The starting design is a 63-residue, three-helix minibinder against a bacterial tail protein. All structures and effects on binding described here come from computer prediction, not measurement.

Target sequence: MEIKTLEDAIGDILNKIEEKLAEAKQDGGKIEDVKTLIIGMKTSQKPATPAIWVMTGETIIDTTTTLTMWERWSMEIVIIGVIYNSEDAKEGFKEANILTARAKNILLADRTLGFGHGTFFQDIKSKRFDGNNPYFKNGNYYSAAFTLTTVFTVRE

Starting design: MSEEDLEKIIKKQAEVVKEAKKIDEKDYEKIGKEYQEFAKELGVKVDLKTFVKVLIAMAQFTS

Structure prediction before any mutation:
Amino acid sequence: MEIKTLEDAIGDILNKIEEKLAEAKQDGGKIEDVKTLIIGMKTSQKPATPAIWVMTGETIIDTTTTLTMWERWSMEIVIIGVIYNSEDAKEGFKEANILTARAKNILLADRTLGFGHGTFFQDIKSKRFDGNNPYFKNGNYYSAAFTLTTVFTVRE
Amino acid sequence: MSEEDLEKIIKKQAEVVKEAKKIDEKDYEKIGKEYQEFAKELGVKVDLKTFVKVLIAMAQFTS
Repeated sequence: MEIKTLEDAIGDILNKIEEKLAEAKQDGGKIEDVKTLIIGMKTSQKPATPAIWVMTGETIIDTTTTLTMWERWSMEIVIIGVIYNSEDAKEGFKEANILTARAKNILLADRTLGFGHGTFFQDIKSKRFDGNNPYFKNGNYYSAAFTLTTVFTVRE
Repeated sequence: MSEEDLEKIIKKQAEVVKEAKKIDEKDYEKIGKEYQEFAKELGVKVDLKTFVKVLIAMAQFTS
């Protein structure tokens, strides 16, 4: 098994997520309409919609399931889709939910997230759809969010 | 949810985003809790941690 530190594992996971979503943005991909993909909390420029944000959530150690010299961690990944719709609020909410669900499904299509079996990366799985109001809007911008959990091992 | 309740939710969301632009992100959890309680009374479940992240994202589109 490849030995990874916590900081390397987090970086590799976030890079893989970006890579998979960027592939799906290409012509014919499930999210080809996405203009902006953001990893992190802030951007230096106003993002163009449709946009996908990837943020980290709670990252916790789960030592009850690992060997004494290895640590098992879980890290939440929050995917936020944002769209603009000036004409129809119902369609705006539907579009935001559909976009965000597509991003979630892209990442869950490979439970190894492309790292392969027997690596530091154990699993990616959906958490309950976190209760964004189907009508969350700000002006003509609409959003939805999904939370995923990644599970991985590290050795410091 | 009634159409009246939906209007209340939408109006409150706009107020929360407007306030978020005026305060430090460390205080987003406080206004998120206020929104969560408001929404709960109208039958809408809100996960606070996720809502704070959505708020961070949404605040960047109207500045």

The binder's helix 3 lies across the target's strands, with Val54, Ala57, Met58 and Phe61 against a largely hydrophobic surface that includes target Trp53, Ile80, Val82, Phe136 and Tyr141. Helix 1 runs beside target residues 136 to 138, and Glu25 of helix 2 forms a salt bridge with target Lys42. Each trial mutates the reference, the best design so far, and is compared with it.

## Trial 1

Thr50→Ser and Ser63→Arg change residues at the fringe of the interface: Thr50 grazes target Val78, Ala145 and Thr147, and Ser63 brushes target Lys46. The pair is predicted to be deleterious. The variant has no reliable docked position, so the cause is unclear, though arginine near a lysine might be repelled.

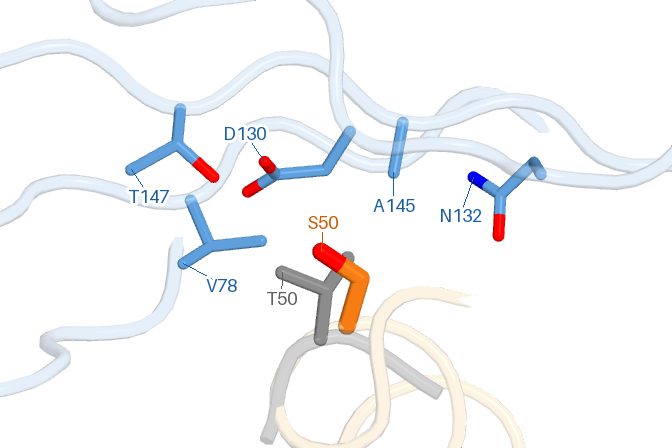
Thr50→Ser, laid onto the reference pose near target Val78, Ala145 and Thr147, with the old side chain gray, the new one orange and target residues blue. Dashes in these pictures mark polar contacts in a single prediction; a bond that most other predictions lack is treated as absent in the text.

## Trial 2

Ile10→Leu alters a contact with target Lys137, and Lys53→Leu one with target Met55 and Val78. Together they are predicted to be neutral. Both leucines keep those partners, although binder Ile56 loses target Met55. Lys53 probably packs through its carbon chain, which leucine can mimic.

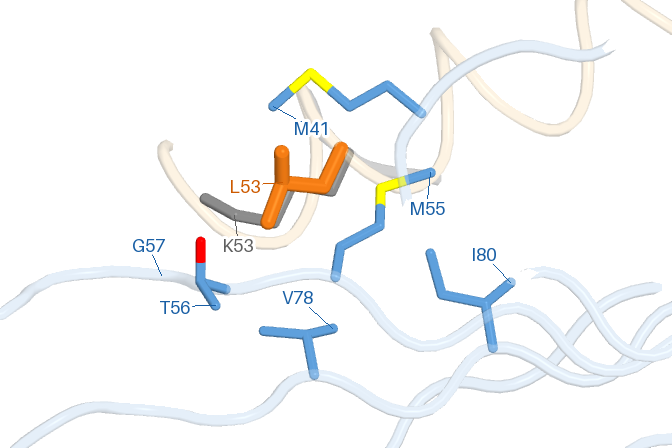
Lys53→Leu beside target Met55, Val78 and Ile80.

## Trial 3

Val17→Asn replaces a residue resting on target Asn138, while Phe61→Met removes a ring set among target Pro47, Thr49, Trp53, Val82 and Tyr141. This variant is a poorer predicted binder. It cannot be placed with confidence; either the added polarity or the missing ring could be responsible.

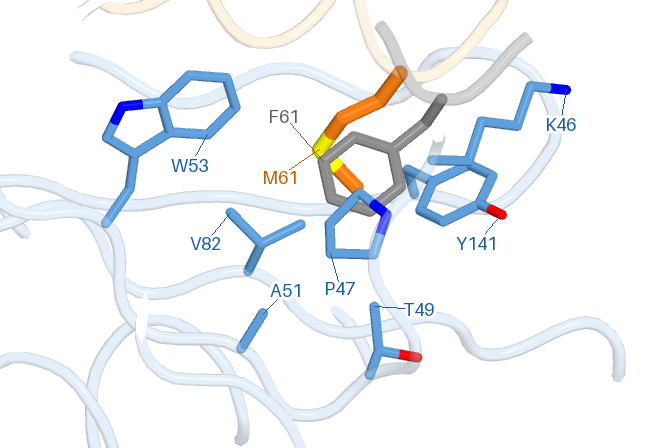
Phe61→Met among target Pro47, Trp53, Val82 and Tyr141.

## Trial 4

Val46→Thr adds a hydroxyl to a loop residue that only skims target Gly131. The mutation is predicted to be neutral. Threonine makes no lasting target contact, suggesting that little depends on this one.

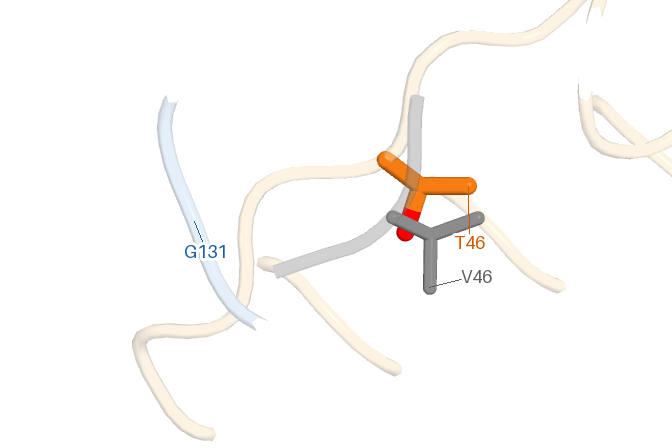
Val46→Thr near target Gly131.

## Trial 5

Ile10→Tyr puts an aromatic ring where isoleucine leans on target Lys137. The result is a better predicted binder and becomes the reference. Tyr10 keeps the same partner, and its flat ring may cover the lysine's carbon chain more fully.

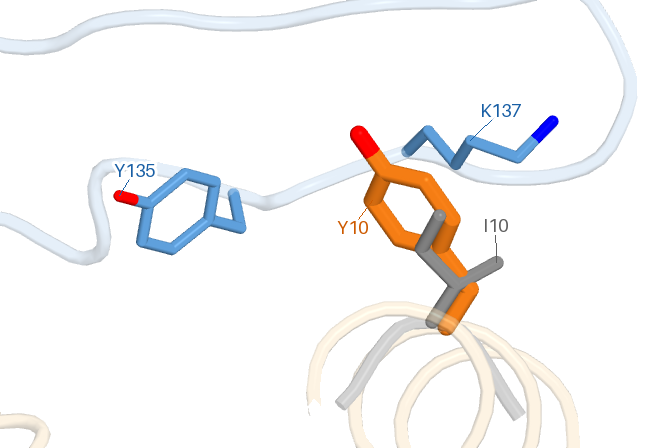
Ile10→Tyr beside target Tyr135 and Lys137.

## Trial 6

Val17→Ala shortens a side chain lying against target Phe136 and Asn138, and Asp47→Gln removes a charge just within reach of target Lys127. The combination is predicted to be deleterious. Ala17 keeps its partners, Gln47 grazes target Lys127, Phe129 and Asp130, and binder Gln60 loses its hydrogen bond to the target Met41 backbone. Thinner packing or the lost charge could each contribute.

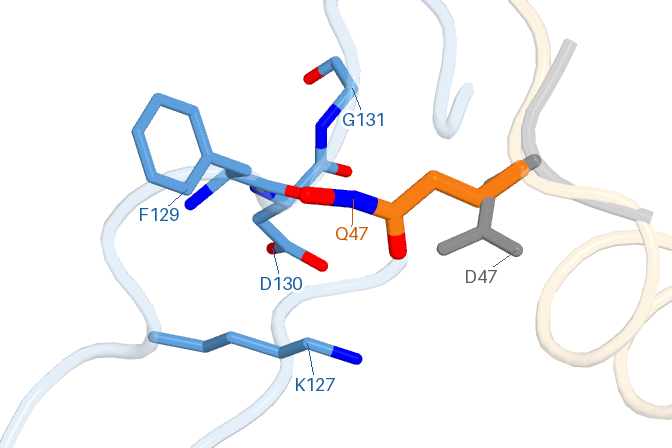
Asp47→Gln near target Lys127, Phe129 and Asp130.

## Trial 7

Met58→Ile comes with Gln60→Ala. Met58 reaches target Val82, Phe136 to Asn138 and Tyr141 to Ser143, while Gln60 hydrogen-bonds to target Met41 and Thr43 and touches Lys42, Pro47 and Trp53. The double mutant is a poorer predicted binder. Ile58 retains only target Phe136, Asn138 and Tyr141, and Ala60 only Trp53. Both replacements probably lack reach, and alanine has no side-chain hydrogen bonds to offer.

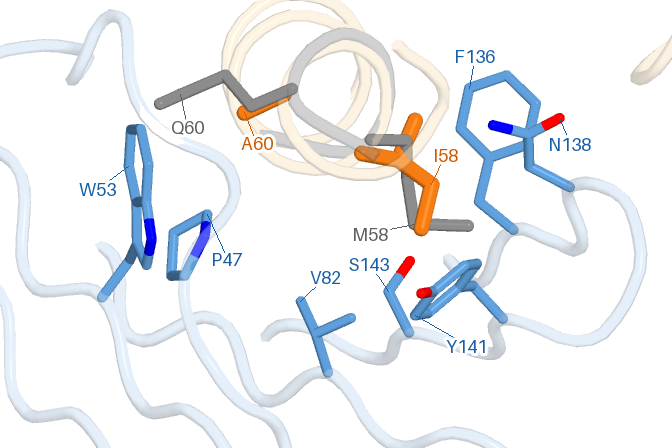
Met58→Ile and Gln60→Ala with target Trp53, Phe136, Asn138 and Tyr141.

## Trial 8

Gln60→Tyr changes that same partner of target Met41 and Thr43, this time alone. The predicted effect is neutral. Tyr60 preserves the packing and the bonds to target Thr43, and trades the Met41 backbone for that of Gln45. A long side chain with a polar tip apparently suffices.

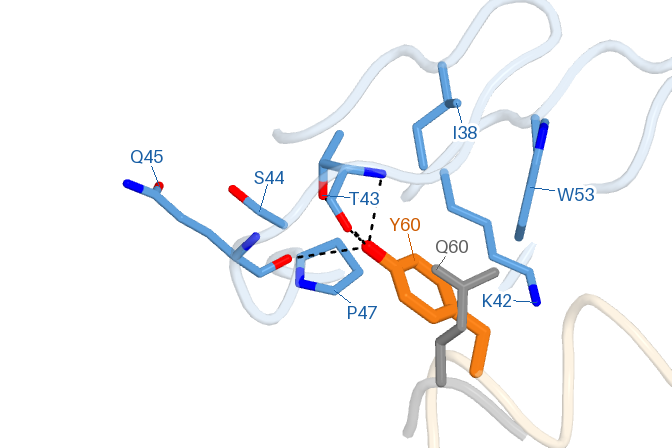
Gln60→Tyr beside target Thr43, Gln45, Pro47 and Trp53.

## Trial 9

Thr50→Ile affects a light contact with target Ala145 and Thr147, and Ala57→Val enlarges a residue facing target Trp53. The pair is predicted to be beneficial, and both carry forward. Ile50 meets target Val78 and Pro134, while Val57 touches Ile80 as well as Trp53. Extra hydrophobic bulk plausibly fills space over the strands, though neither mutation can be credited separately.

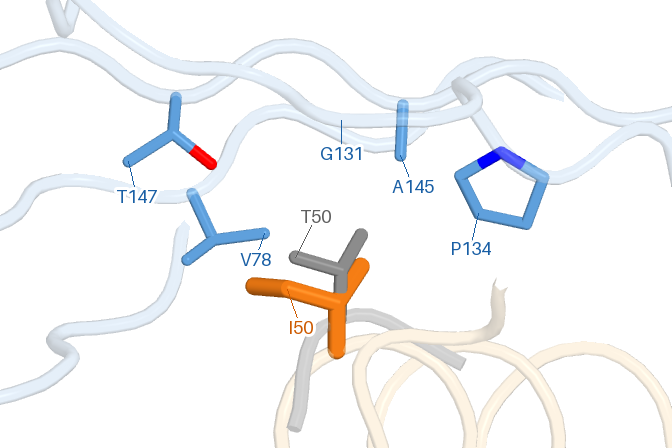
Thr50→Ile near target Val78, Pro134, Ala145 and Thr147.

## Trial 10

Gln13→Leu replaces an amide that hydrogen-bonds to the backbone of target Tyr135 and Lys137, on a side chain touching Phe136. The variant is a much poorer predicted binder. Leu13 sits against target Phe136 and Lys137 but cannot make those bonds, probably leaving backbone polar groups covered and unpaired. Binder Val17 and Val54 also lose packing.

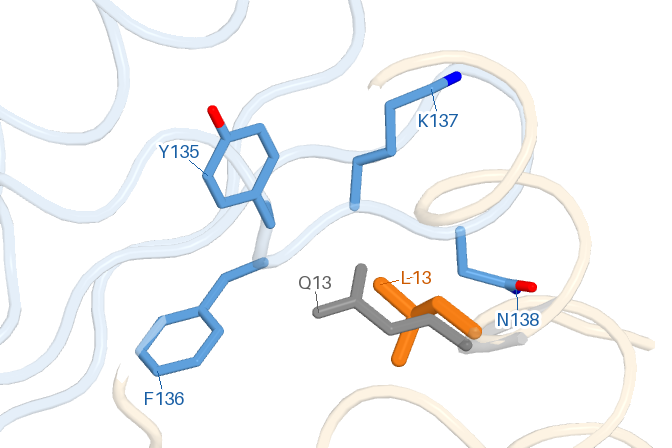
Gln13→Leu beside target Tyr135, Phe136 and Lys137.

## Trial 11

Ala59→Leu enlarges a helix 3 residue with no consistent target contact. It is predicted to be beneficial and joins the reference. Leu59 makes no consistent contact either, so any effect is presumably indirect. Binder Leu6 gains target Phe93 and Tyr10 gains Phe136, while the salt bridge from binder Lys49 to target Glu58 disappears.

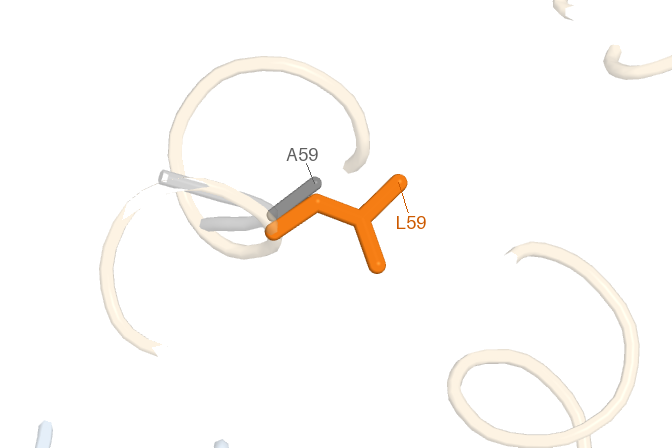
Ala59→Leu, with no target residue close enough to be drawn.

## Trial 12

Met1→Pro changes a terminus with no regular target partner, and Ile50→Thr restores the original residue opposite target Pro134. This gives a better predicted binder, the new reference. Pro1 settles on target Phe93 and Tyr135, binder Leu6 and Ile9 gain Tyr135, and Thr50 keeps Pro134. Binder Asp47 adds a backbone hydrogen bond with target Gly131. Proline may help seat helix 1 on the aromatic rings, but its share is not isolated.

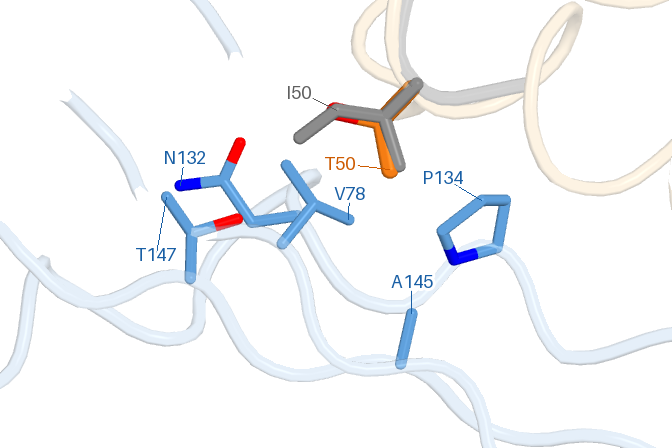
Ile50→Thr near target Val78, Asn132 and Pro134.

## Trial 13

Val57→Ala trims the residue against target Trp53 and Ile80, and Leu59→Arg puts a charge where leucine just reaches target Asn138. Together they are predicted to be strongly deleterious. Ala57 keeps both partners, Arg59 finds no stable one, and binder Pro1 and Leu6 leave target Phe93. Looser packing at 57 or an indirect effect from 59 could account for this.

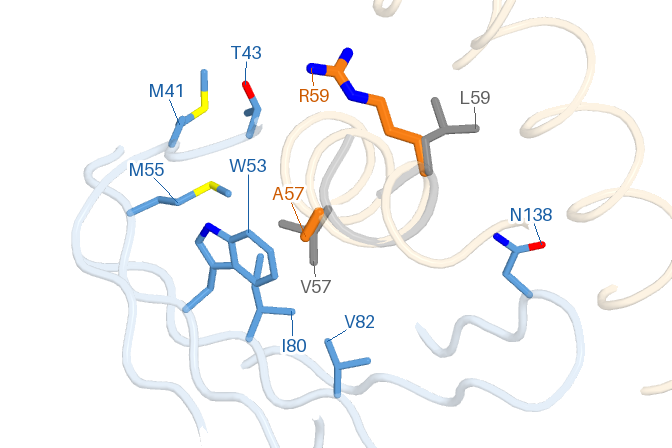
Val57→Ala and Leu59→Arg with target Trp53, Ile80 and Asn138.

## Trial 14

Leu6→Glu introduces an acid where leucine rests on target Phe93 and Tyr135. Predicted binding is far poorer. Glu6 holds no target contact, and binder Pro1 also loses both rings. A carboxylate is costly to strip of water, which likely keeps it off this aromatic patch.

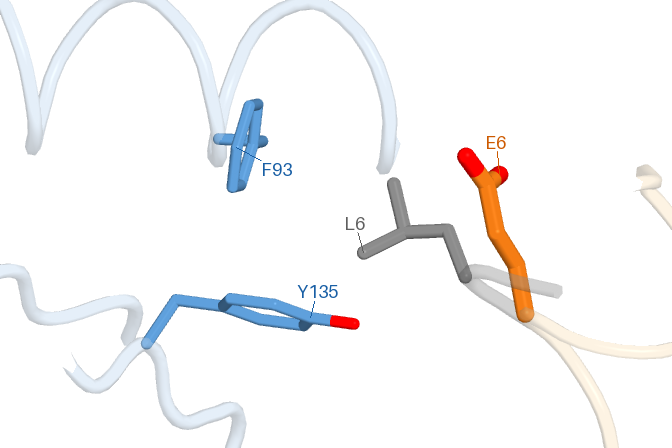
Leu6→Glu near target Phe93 and Tyr135.

## Trial 15

Leu55→Lys changes a contact with target Phe136, and Phe61→Leu shrinks the residue nestled among target Lys46, Pro47, Thr49, Trp53, Val82 and Tyr141. The pair is predicted to be highly deleterious. No dependable binding geometry emerges. A charge beside target Phe136 and an underfilled pocket are both plausible causes.

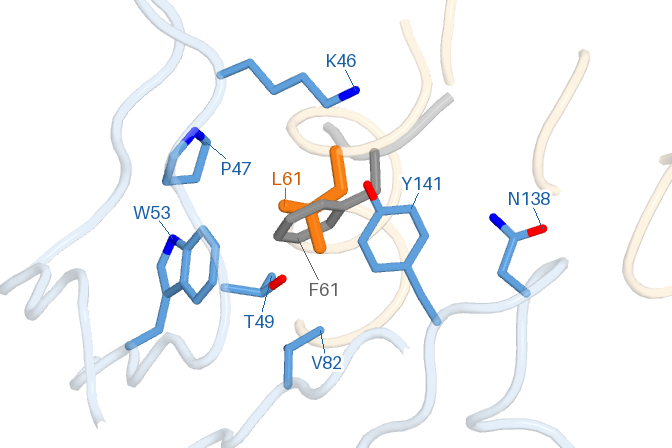
Phe61→Leu among target Pro47, Trp53, Val82 and Tyr141.

## Trial 16

Tyr10→Met removes a ring that now touches target Ala89, Phe136, Lys137 and Tyr142. The mutant is a poorer predicted binder. Met10 keeps target Ala89 and Lys137 and gains Phe93, but loses Phe136 and Tyr142. A thin, flexible chain probably fills this site less well.

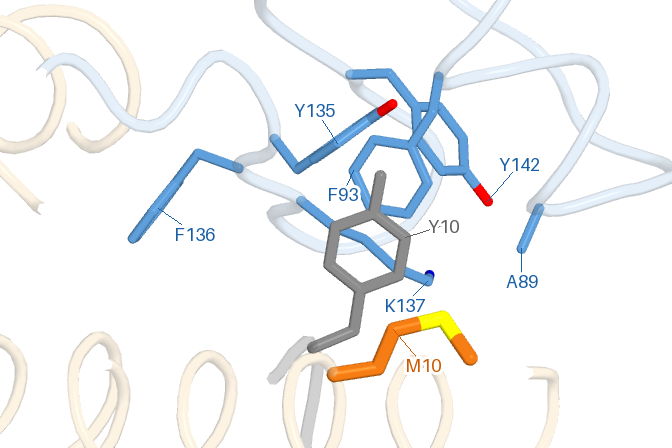
Tyr10→Met among target Ala89, Phe93, Lys137 and Tyr142.

## Trial 17

Leu6→Tyr enlarges the contact residue for target Phe93 and Tyr135, while Phe61→Thr takes the ring from the pocket around target Pro47 and Trp53. The predicted effect is strongly deleterious. Tyr6 fails to engage the target, binder Pro1 and Ile9 lose their contacts, and Thr61 retains only target Val82 and Tyr141. Both sites appear disrupted, so the blame cannot be divided.

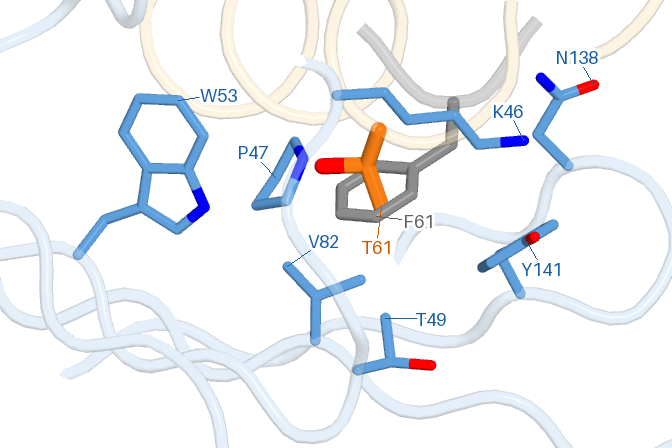
Phe61→Thr with target Pro47, Trp53, Val82 and Tyr141.

## Trial 18

Tyr10→Trp places a larger ring at the site formed by target Ala89, Phe136, Lys137 and Tyr142. It is predicted to be neutral, so tyrosine stays. Trp10 exchanges target Phe136 for Phe93 but, unlike methionine, keeps Tyr142. This suggests that a broad aromatic face matters more than the particular ring.

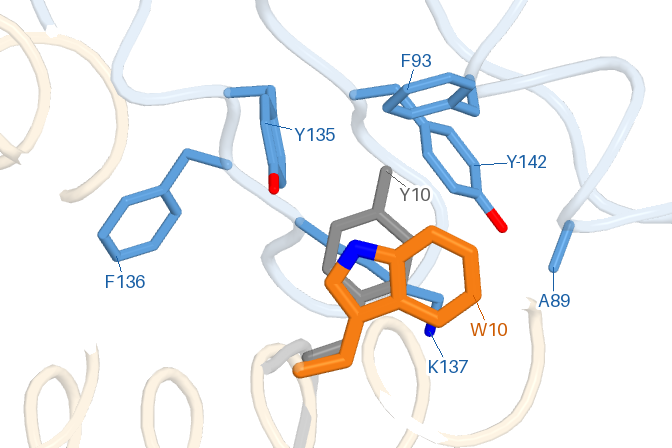
Tyr10→Trp among target Ala89, Phe93, Lys137 and Tyr142.

## The final design and what the target favors

The best design comes from trial 12 and carries Met1→Pro, Ile10→Tyr, Ala57→Val and Ala59→Leu. It is a far better predicted binder than the start, with a confidently modelled interface.

Final design: PSEEDLEKIYKKQAEVVKEAKKIDEKDYEKIGKEYQEFAKELGVKVDLKTFVKVLIVMLQFTS

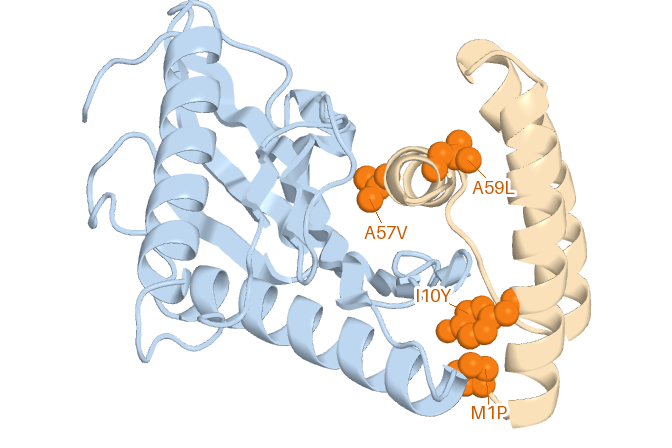
The final complex, with the target pale blue, the binder pale orange and side chains that differ from the start as orange spheres.

On helix 1, the predictions favor leucine at 6 against target Phe93 and Tyr135, tyrosine or tryptophan at 10 by target Lys137 and Tyr142, and glutamine at 13 to bond with the target backbone. Glutamate at 6, methionine at 10 and leucine at 13 are each unfavorable alone. Pro1 and Val17 extend this contact surface, though neither is tested singly.

On helix 3, the predictions favor hydrophobic packing: Val57 against target Trp53 and Ile80, a long Met58 reaching Val82 and Tyr141, and an aromatic Phe61 by Pro47. Support for these comes from paired mutations, but every variant lacking Phe61 fares worse. Position 60 accepts glutamine or tyrosine, both bonding to target Thr43, and leucine is preferred to alanine at 59 despite little direct contact. Positions 46 and 53 appear more tolerant. Overall, the predictions argue against shrinking the side chains that pack on the target's strands, placing charges against its aromatic rings, or giving up the hydrogen bonds from position 13.